Engineer: The target is urease accessory protein UreE from a Verrucomicrobiota bacterium: MRRFTKLTGRDETAGIPILVLPFELRRKSRQVVRLETGEEAGLLLAPGTVLHSGDIVESDDGSRIRIEAAKEELMAVTASDSFLISRAAYHLGNRHTAVQIEPDRLLLAFDPVLREMLIGLGVTVVATCEPFTPEPGAYGGGHKHGHDETFAEDQALAQRAFHEHEGPNDSCSRSRIE

The starting minibinder is: SEEERIRRLKKNIKKYKRLVARAEELIEIMKNNPKGSEKWVKAQIKLEGTIESMEFTLKEISYLL

Structure prediction before any mutation:
Amino acid sequence: MRRFTKLTGRDETAGIPILVLPFELRRKSRQVVRLETGEEAGLLLAPGTVLHSGDIVESDDGSRIRIEAAKEELMAVTASDSFLISRAAYHLGNRHTAVQIEPDRLLLAFDPVLREMLIGLGVTVVATCEPFTPEPGAYGGGHKHGHDETFAEDQALAQRAFHEHEGPNDSCSRSRIE
Amino acid sequence: SEEERIRRLKKNIKKYKRLVARAEELIEIMKNNPKGSEKWVKAQIKLEGTIESMEFTLKEISYLL
Repeated sequence: MRRFTKLTGRDETAGIPILVLPFELRRKSRQVVRLETGEEAGLLLAPGTVLHSGDIVESDDGSRIRIEAAKEELMAVTASDSFLISRAAYHLGNRHTAVQIEPDRLLLAFDPVLREMLIGLGVTVVATCEPFTPEPGAYGGGHKHGHDETFAEDQALAQRAFHEHEGPNDSCSRSRIE
Repeated sequence: SEEERIRRLKKNIKKYKRLVARAEELIEIMKNNPKGSEKWVKAQIKLEGTIESMEFTLKEISYLL
């Protein structure tokens, strides 16, 4: 089994095989992944490594793959008043929630309890399916908060490649928030 | 709020239990396959990742206490 152990920077050379991973897996330093060819390979990175879209990982045999952020089921937080956005970010931070901060919105993983809390603060919450690149460091109380590497997750990555009910290797299936 | 903290504790405890069960399954695979075989090596890598997830789940539980 090939073992990808070295993060070597960024490279946009055409022809490098792509591995699409959601955020929860991009922050997991030890895992078995399935390449586009169907080959299973190990990711064996230094503890605490977080992979970003565009990163190159290299195996012992010199072969390379490029990491891409998967589209995920997220909640987009907006408001007409930036004070409300700042307040929402503060409360999400107190909960160690991974949050992507953009000039006009926040993104976070879909969570119906957090949705209720956010609506109570007076912000607008809308479902979206996008790549997730949360702010580094403070959220998640540590690196691999709430990780879902269970047997079901492993099967989901392999089985959902053929789009049975939830869509592709992206963990997003164009879900709608009501 | 206290209700939210308890809900998050319950969620993390449930997750921890699933991670322990997964770790036990992976250990059983390693016992039943030759050391260094493909199945053994995959199970070892998955077990290391499971232990890492267990560590983070325990940290979250401790933080919520």

Analyst: All structures and outcomes here are computed predictions, not laboratory measurements.

Engineer: The opening round is F56W, on the binder's second helix, where F56 rests against target H143. What happens?

Analyst: It scores above the starting design and becomes the parent sequence. The pose shifts, W56 lies against target R27 and K28, and binder E60 gains a hydrogen bond to target H96. The broad ring probably suits the long carbon stems of arginine and lysine.

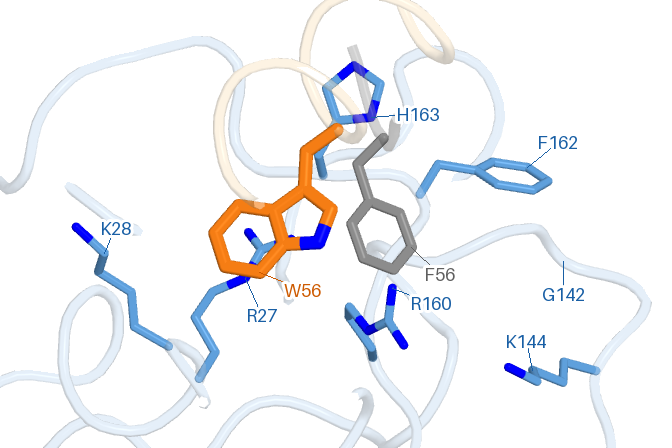
F56W, with the old side chain in gray, the new in orange, and target residues including R27 and K28 in blue. In every panel, a dashed line is a polar contact in that particular model; the text counts only contacts that most of the models share.

Engineer: What about K11F/E48K? Binder K11 grazes target D111, while E48 forms a salt bridge with target R30.

Analyst: The pair scores far below the parent sequence, and no reliable pose emerges. Placing a positive charge beside R30 is a plausible cause, but this round cannot separate the edits.

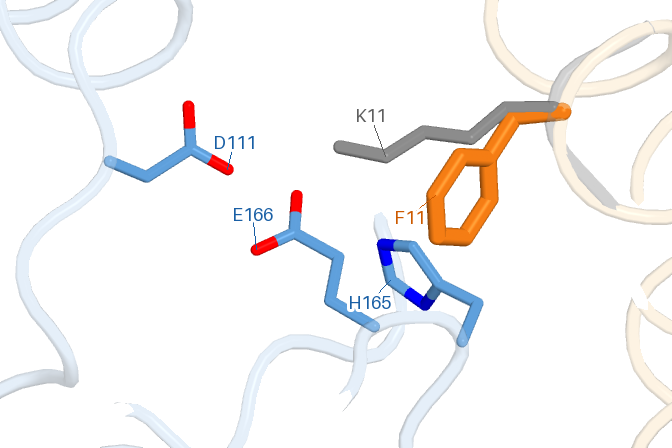
K11F, with the variant laid onto the earlier pose, near target D111, H165 and E166.

Engineer: Binder K46 leans on target V32. How does K46N fare?

Analyst: It scores below the parent sequence. Asparagine still touches V32 and hydrogen-bonds to its backbone, but the binder adopts a different pose. The local contacts alone don't explain the drop.

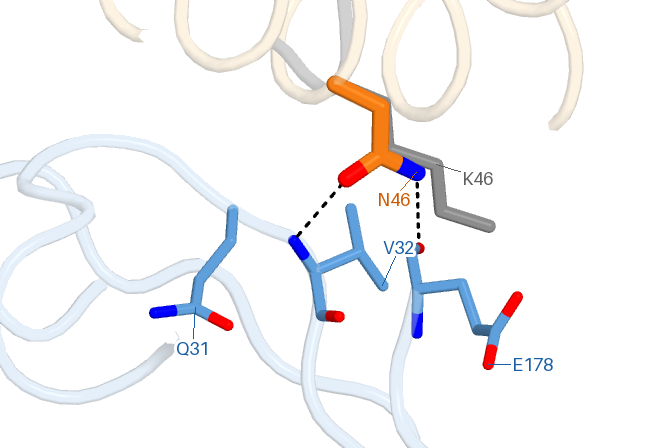
K46N, with the old binder laid onto the new pose, near target Q31 and V32.

Engineer: And I45V/Y63A? Binder I45 nestles among target Q31, V32 and L44. Binder Y63 touches target H96 and hydrogen-bonds to the backbone of N94.

Analyst: That scores far below the parent sequence. V45 keeps those neighbours and adds target M1, A63 has no stable contact, and binder W56 leaves R27 and K28 as the pose shifts. Either smaller side chain could be loosening the fit.

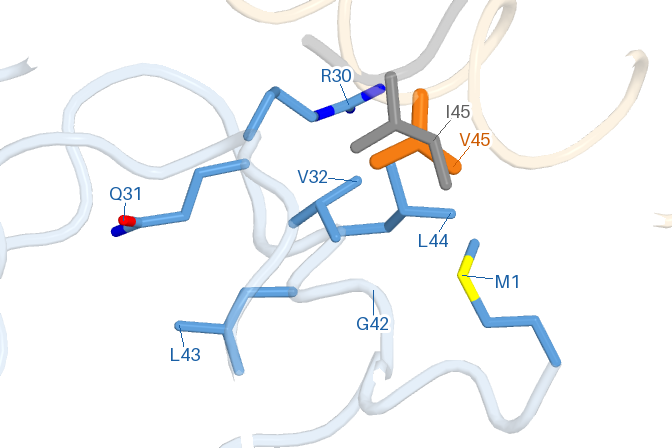
I45V among target M1, Q31, V32 and L44.

Engineer: W56H changes the binder ring lying against target R27 and K28. What follows?

Analyst: It scores below the parent sequence. Histidine only brushes target R27 and H143, and binder E60 loses its hydrogen bond to H96. The smaller ring probably covers this basic patch less well.

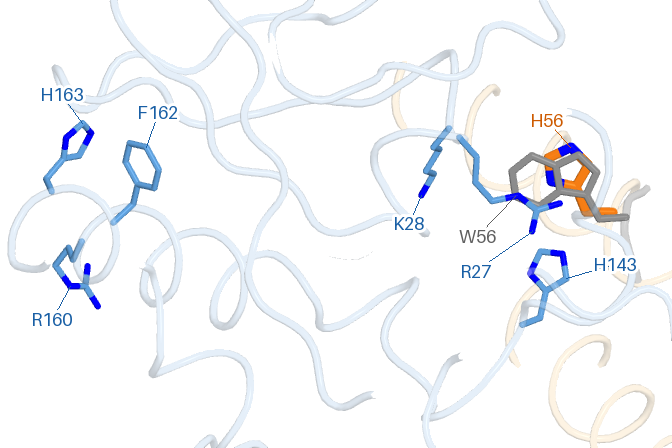
W56H near target R27, K28 and H143.

Engineer: What if that tryptophan beside R27 and K28 becomes an acid, with W56E?

Analyst: It scores about level with the parent sequence, which keeps W56. In a shifted pose, glutamate forms a salt bridge with target R27, though it also approaches the like-charged target E153. Charge pairing may substitute for the ring's broad contact.

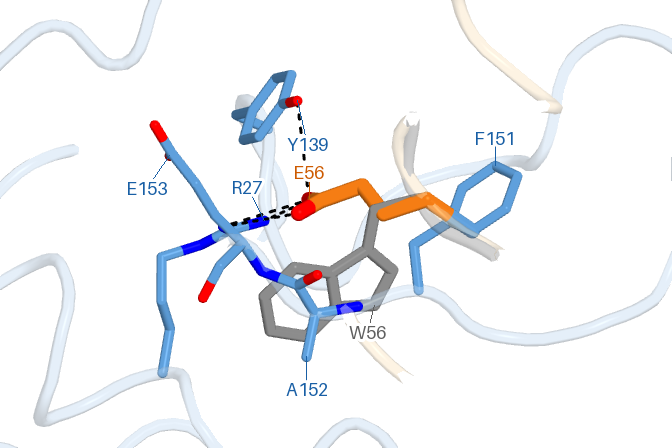
W56E, with the old binder laid onto the new pose, near target R27 and E153.

Engineer: Binder G49 makes only glancing contact with target K28 and R30. What does G49W do?

Analyst: It scores far below the parent sequence. The ring reaches target K28, R30 and H145, but binder E4 loses its salt bridge to target R95, and binder R8 loses its hold on that residue too. The bulk seems to lever the first helix out of place.

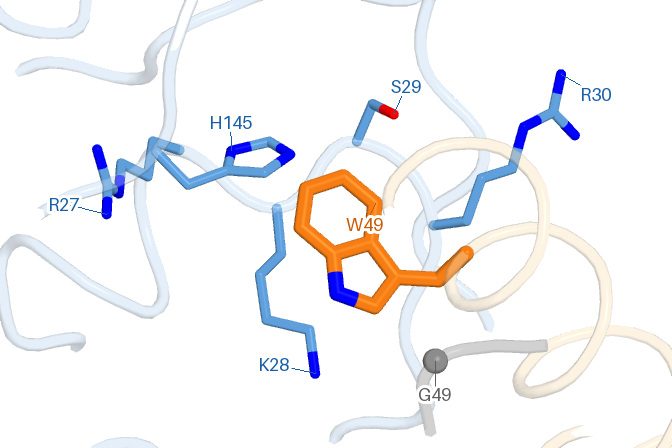
G49W beside target K28, R30 and H145.

Engineer: How about E48Y, at the binder glutamate paired with target R30?

Analyst: This scores far below the parent sequence. Tyrosine still lies against R30, but the salt bridge is gone, and binder W56 slips off R27 and K28. Together with the round containing E48K, this suggests that negative charge matters here.

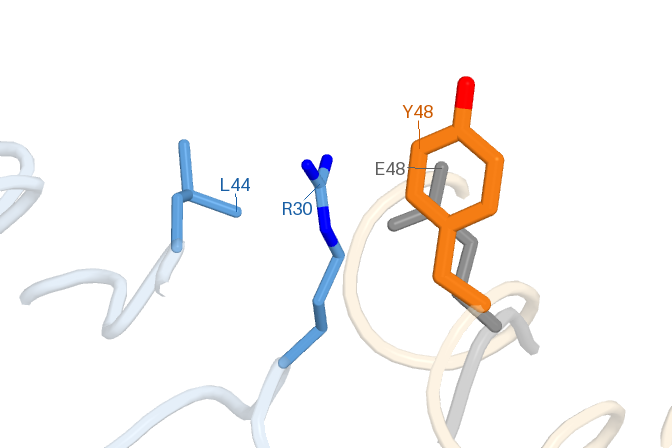
E48Y with target R30 and L44.

Engineer: I45S puts serine in place of the isoleucine among target Q31, V32 and L44. What is the result?

Analyst: It scores far below the parent sequence, and the binder cannot be placed with confidence. A small polar side chain presumably cannot fill this largely greasy site.

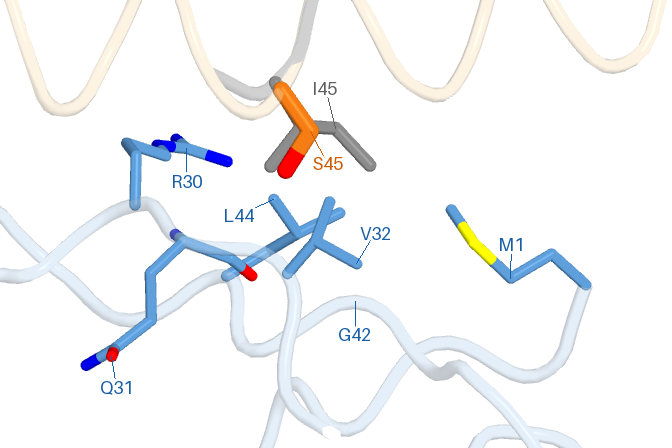
I45S, with the variant laid onto the earlier pose, near target Q31, V32 and L44.

Engineer: Binder K42 touches target M1 and V32 and forms a salt bridge with target E40. What comes of K42W?

Analyst: It scores below the parent sequence. Tryptophan keeps M1 and V32 but cannot pair with E40, and binder E60 parts from target H96. The lysine's charge probably contributes something that bulk cannot replace.

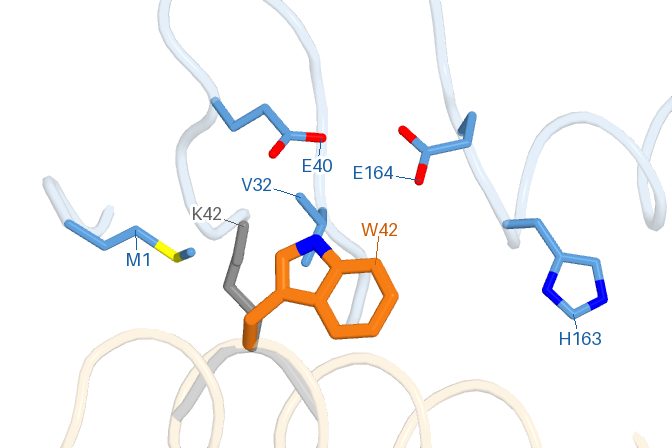
K42W, with the old binder laid onto the new pose, near target M1, V32 and E40.

Engineer: K11R/E25R edits the binder's first helix. K11 skims target D111, and E25 has no consistent partner. How does it compare?

Analyst: It scores above the parent sequence, and both edits carry forward. R11 forms a salt bridge with D111 and touches target V113, while binder R7 pairs with target E116. R25 makes no lasting contact. Arginine's reach may help, but so may the more positive overall charge, so neither edit gets sole credit.

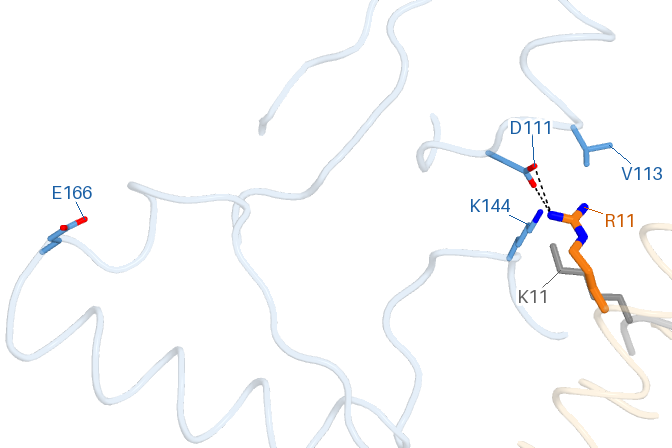
K11R near target D111 and V113.

Engineer: Binder E52 hydrogen-bonds to both the backbone and side chain of target S29. What about E52K?

Analyst: It scores far below the parent sequence. The pose shifts and lysine finds no steady partner. It cannot accept hydrogen bonds as glutamate does, and nearby target K28 and R30 may repel it.

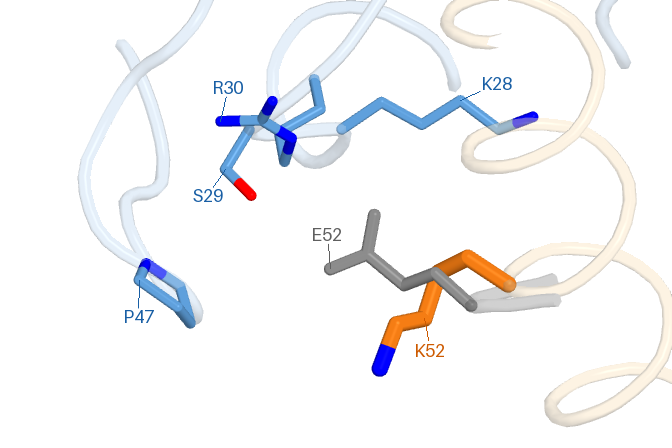
E52K with target K28, S29 and R30.

Engineer: And K46M/Y63N? Binder K46 touches target V32, while Y63 meets target H96 and the N94 backbone.

Analyst: The pair scores about the same as the parent sequence and is not kept. M46 contacts target V32 and L157, and N63 touches and hydrogen-bonds to H96. Each may preserve enough of the old role, although opposing effects could also cancel.

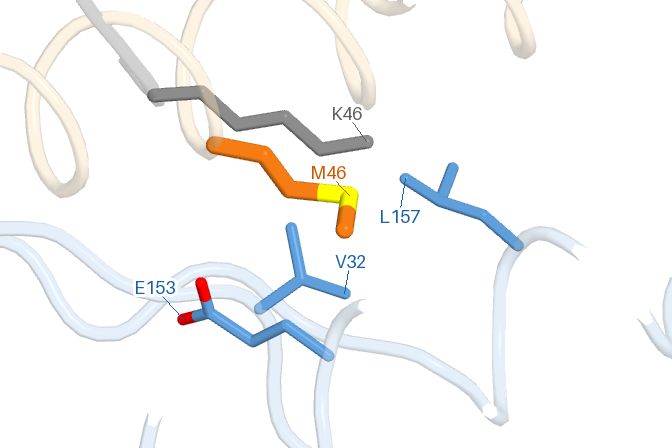
K46M near target V32, E153 and L157.

Engineer: Binder R11 pairs with target D111 and rests on V113. Where does R11V land?

Analyst: It scores roughly even with the parent sequence, so R11 stays. Valine touches target K144 instead, and the salt bridges to D111 and E116 disappear. Those bridges therefore look dispensable, which cautions against crediting them for the earlier gain.

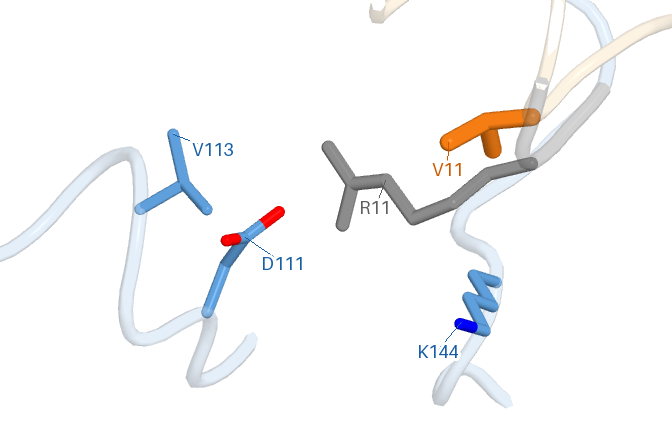
R11V with target D111, V113 and K144.

Engineer: Binder E60 hydrogen-bonds to target H96. What happens with E60M?

Analyst: It scores above the parent sequence and replaces it. Methionine only grazes target R95 and H96. As the pose shifts, binder R8 gains contact with target L114, and Y63 loses its bond to the N94 backbone. Shedding a charge may help the binder settle, but the contacts give no clear explanation.

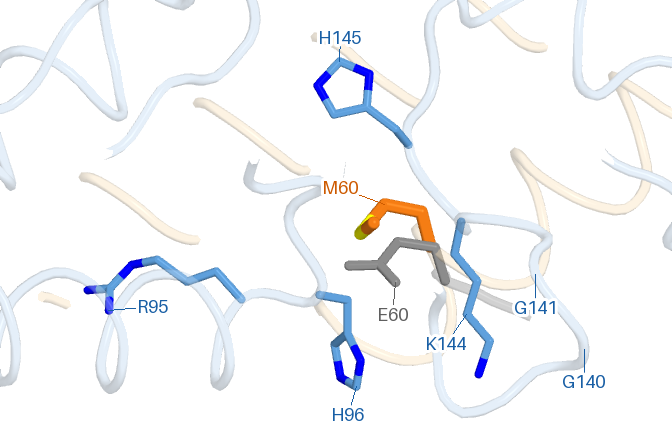
E60M near target R95 and H96.

Engineer: Binder Y63 still lies against target H96. How does Y63H do?

Analyst: It scores on a par with the parent sequence, which retains Y63. Histidine keeps the H96 contact, suggesting that tyrosine itself is not required.

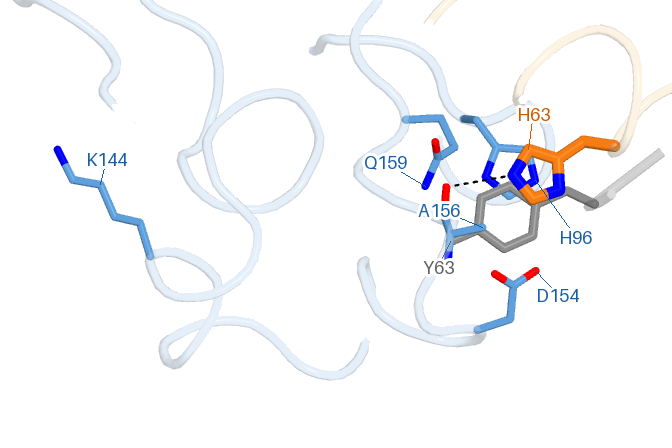
Y63H with target H96 and K144.

Engineer: Which design is best overall?

Analyst: The one carrying K11R/E25R/F56W/E60M. It scores far above the start and has a confidently predicted interface: SEEERIRRLKRNIKKYKRLVARAERLIEIMKNNPKGSEKWVKAQIKLEGTIESMEWTLKMISYLL

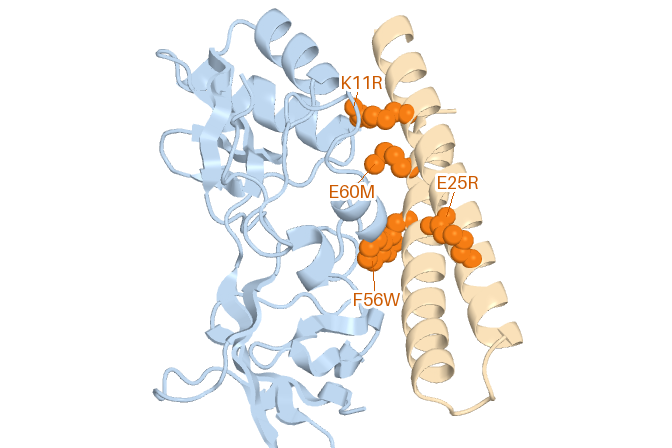
The final complex, with the target pale blue, the binder pale orange, and side chains that differ from the start as orange spheres.

Engineer: What does this target want from a binder?

Analyst: The predictions favor a second helix with hydrophobic isoleucine at 45 against target Q31, V32 and L44, flanked by matched polar partners: glutamate at 48 for target R30, glutamate at 52 for target S29, and lysine at 42 for target E40. Binder position 56 does best engaging target R27, with either tryptophan or glutamate. A long side chain seems to suit 46, and methionine is preferred over glutamate at 60.

On the first helix, binder E4, R7 and R8 cover the target surface around R95 and V113, though no edit tests them directly. Binder position 11 accepts arginine or valine, and 63 appears tolerant of side chains that still reach target H96.

The predictions disfavor a small polar residue at 45, asparagine at 46, histidine at 56, giving up the native charges at 42, 48 or 52, and crowding a large ring into the space at G49.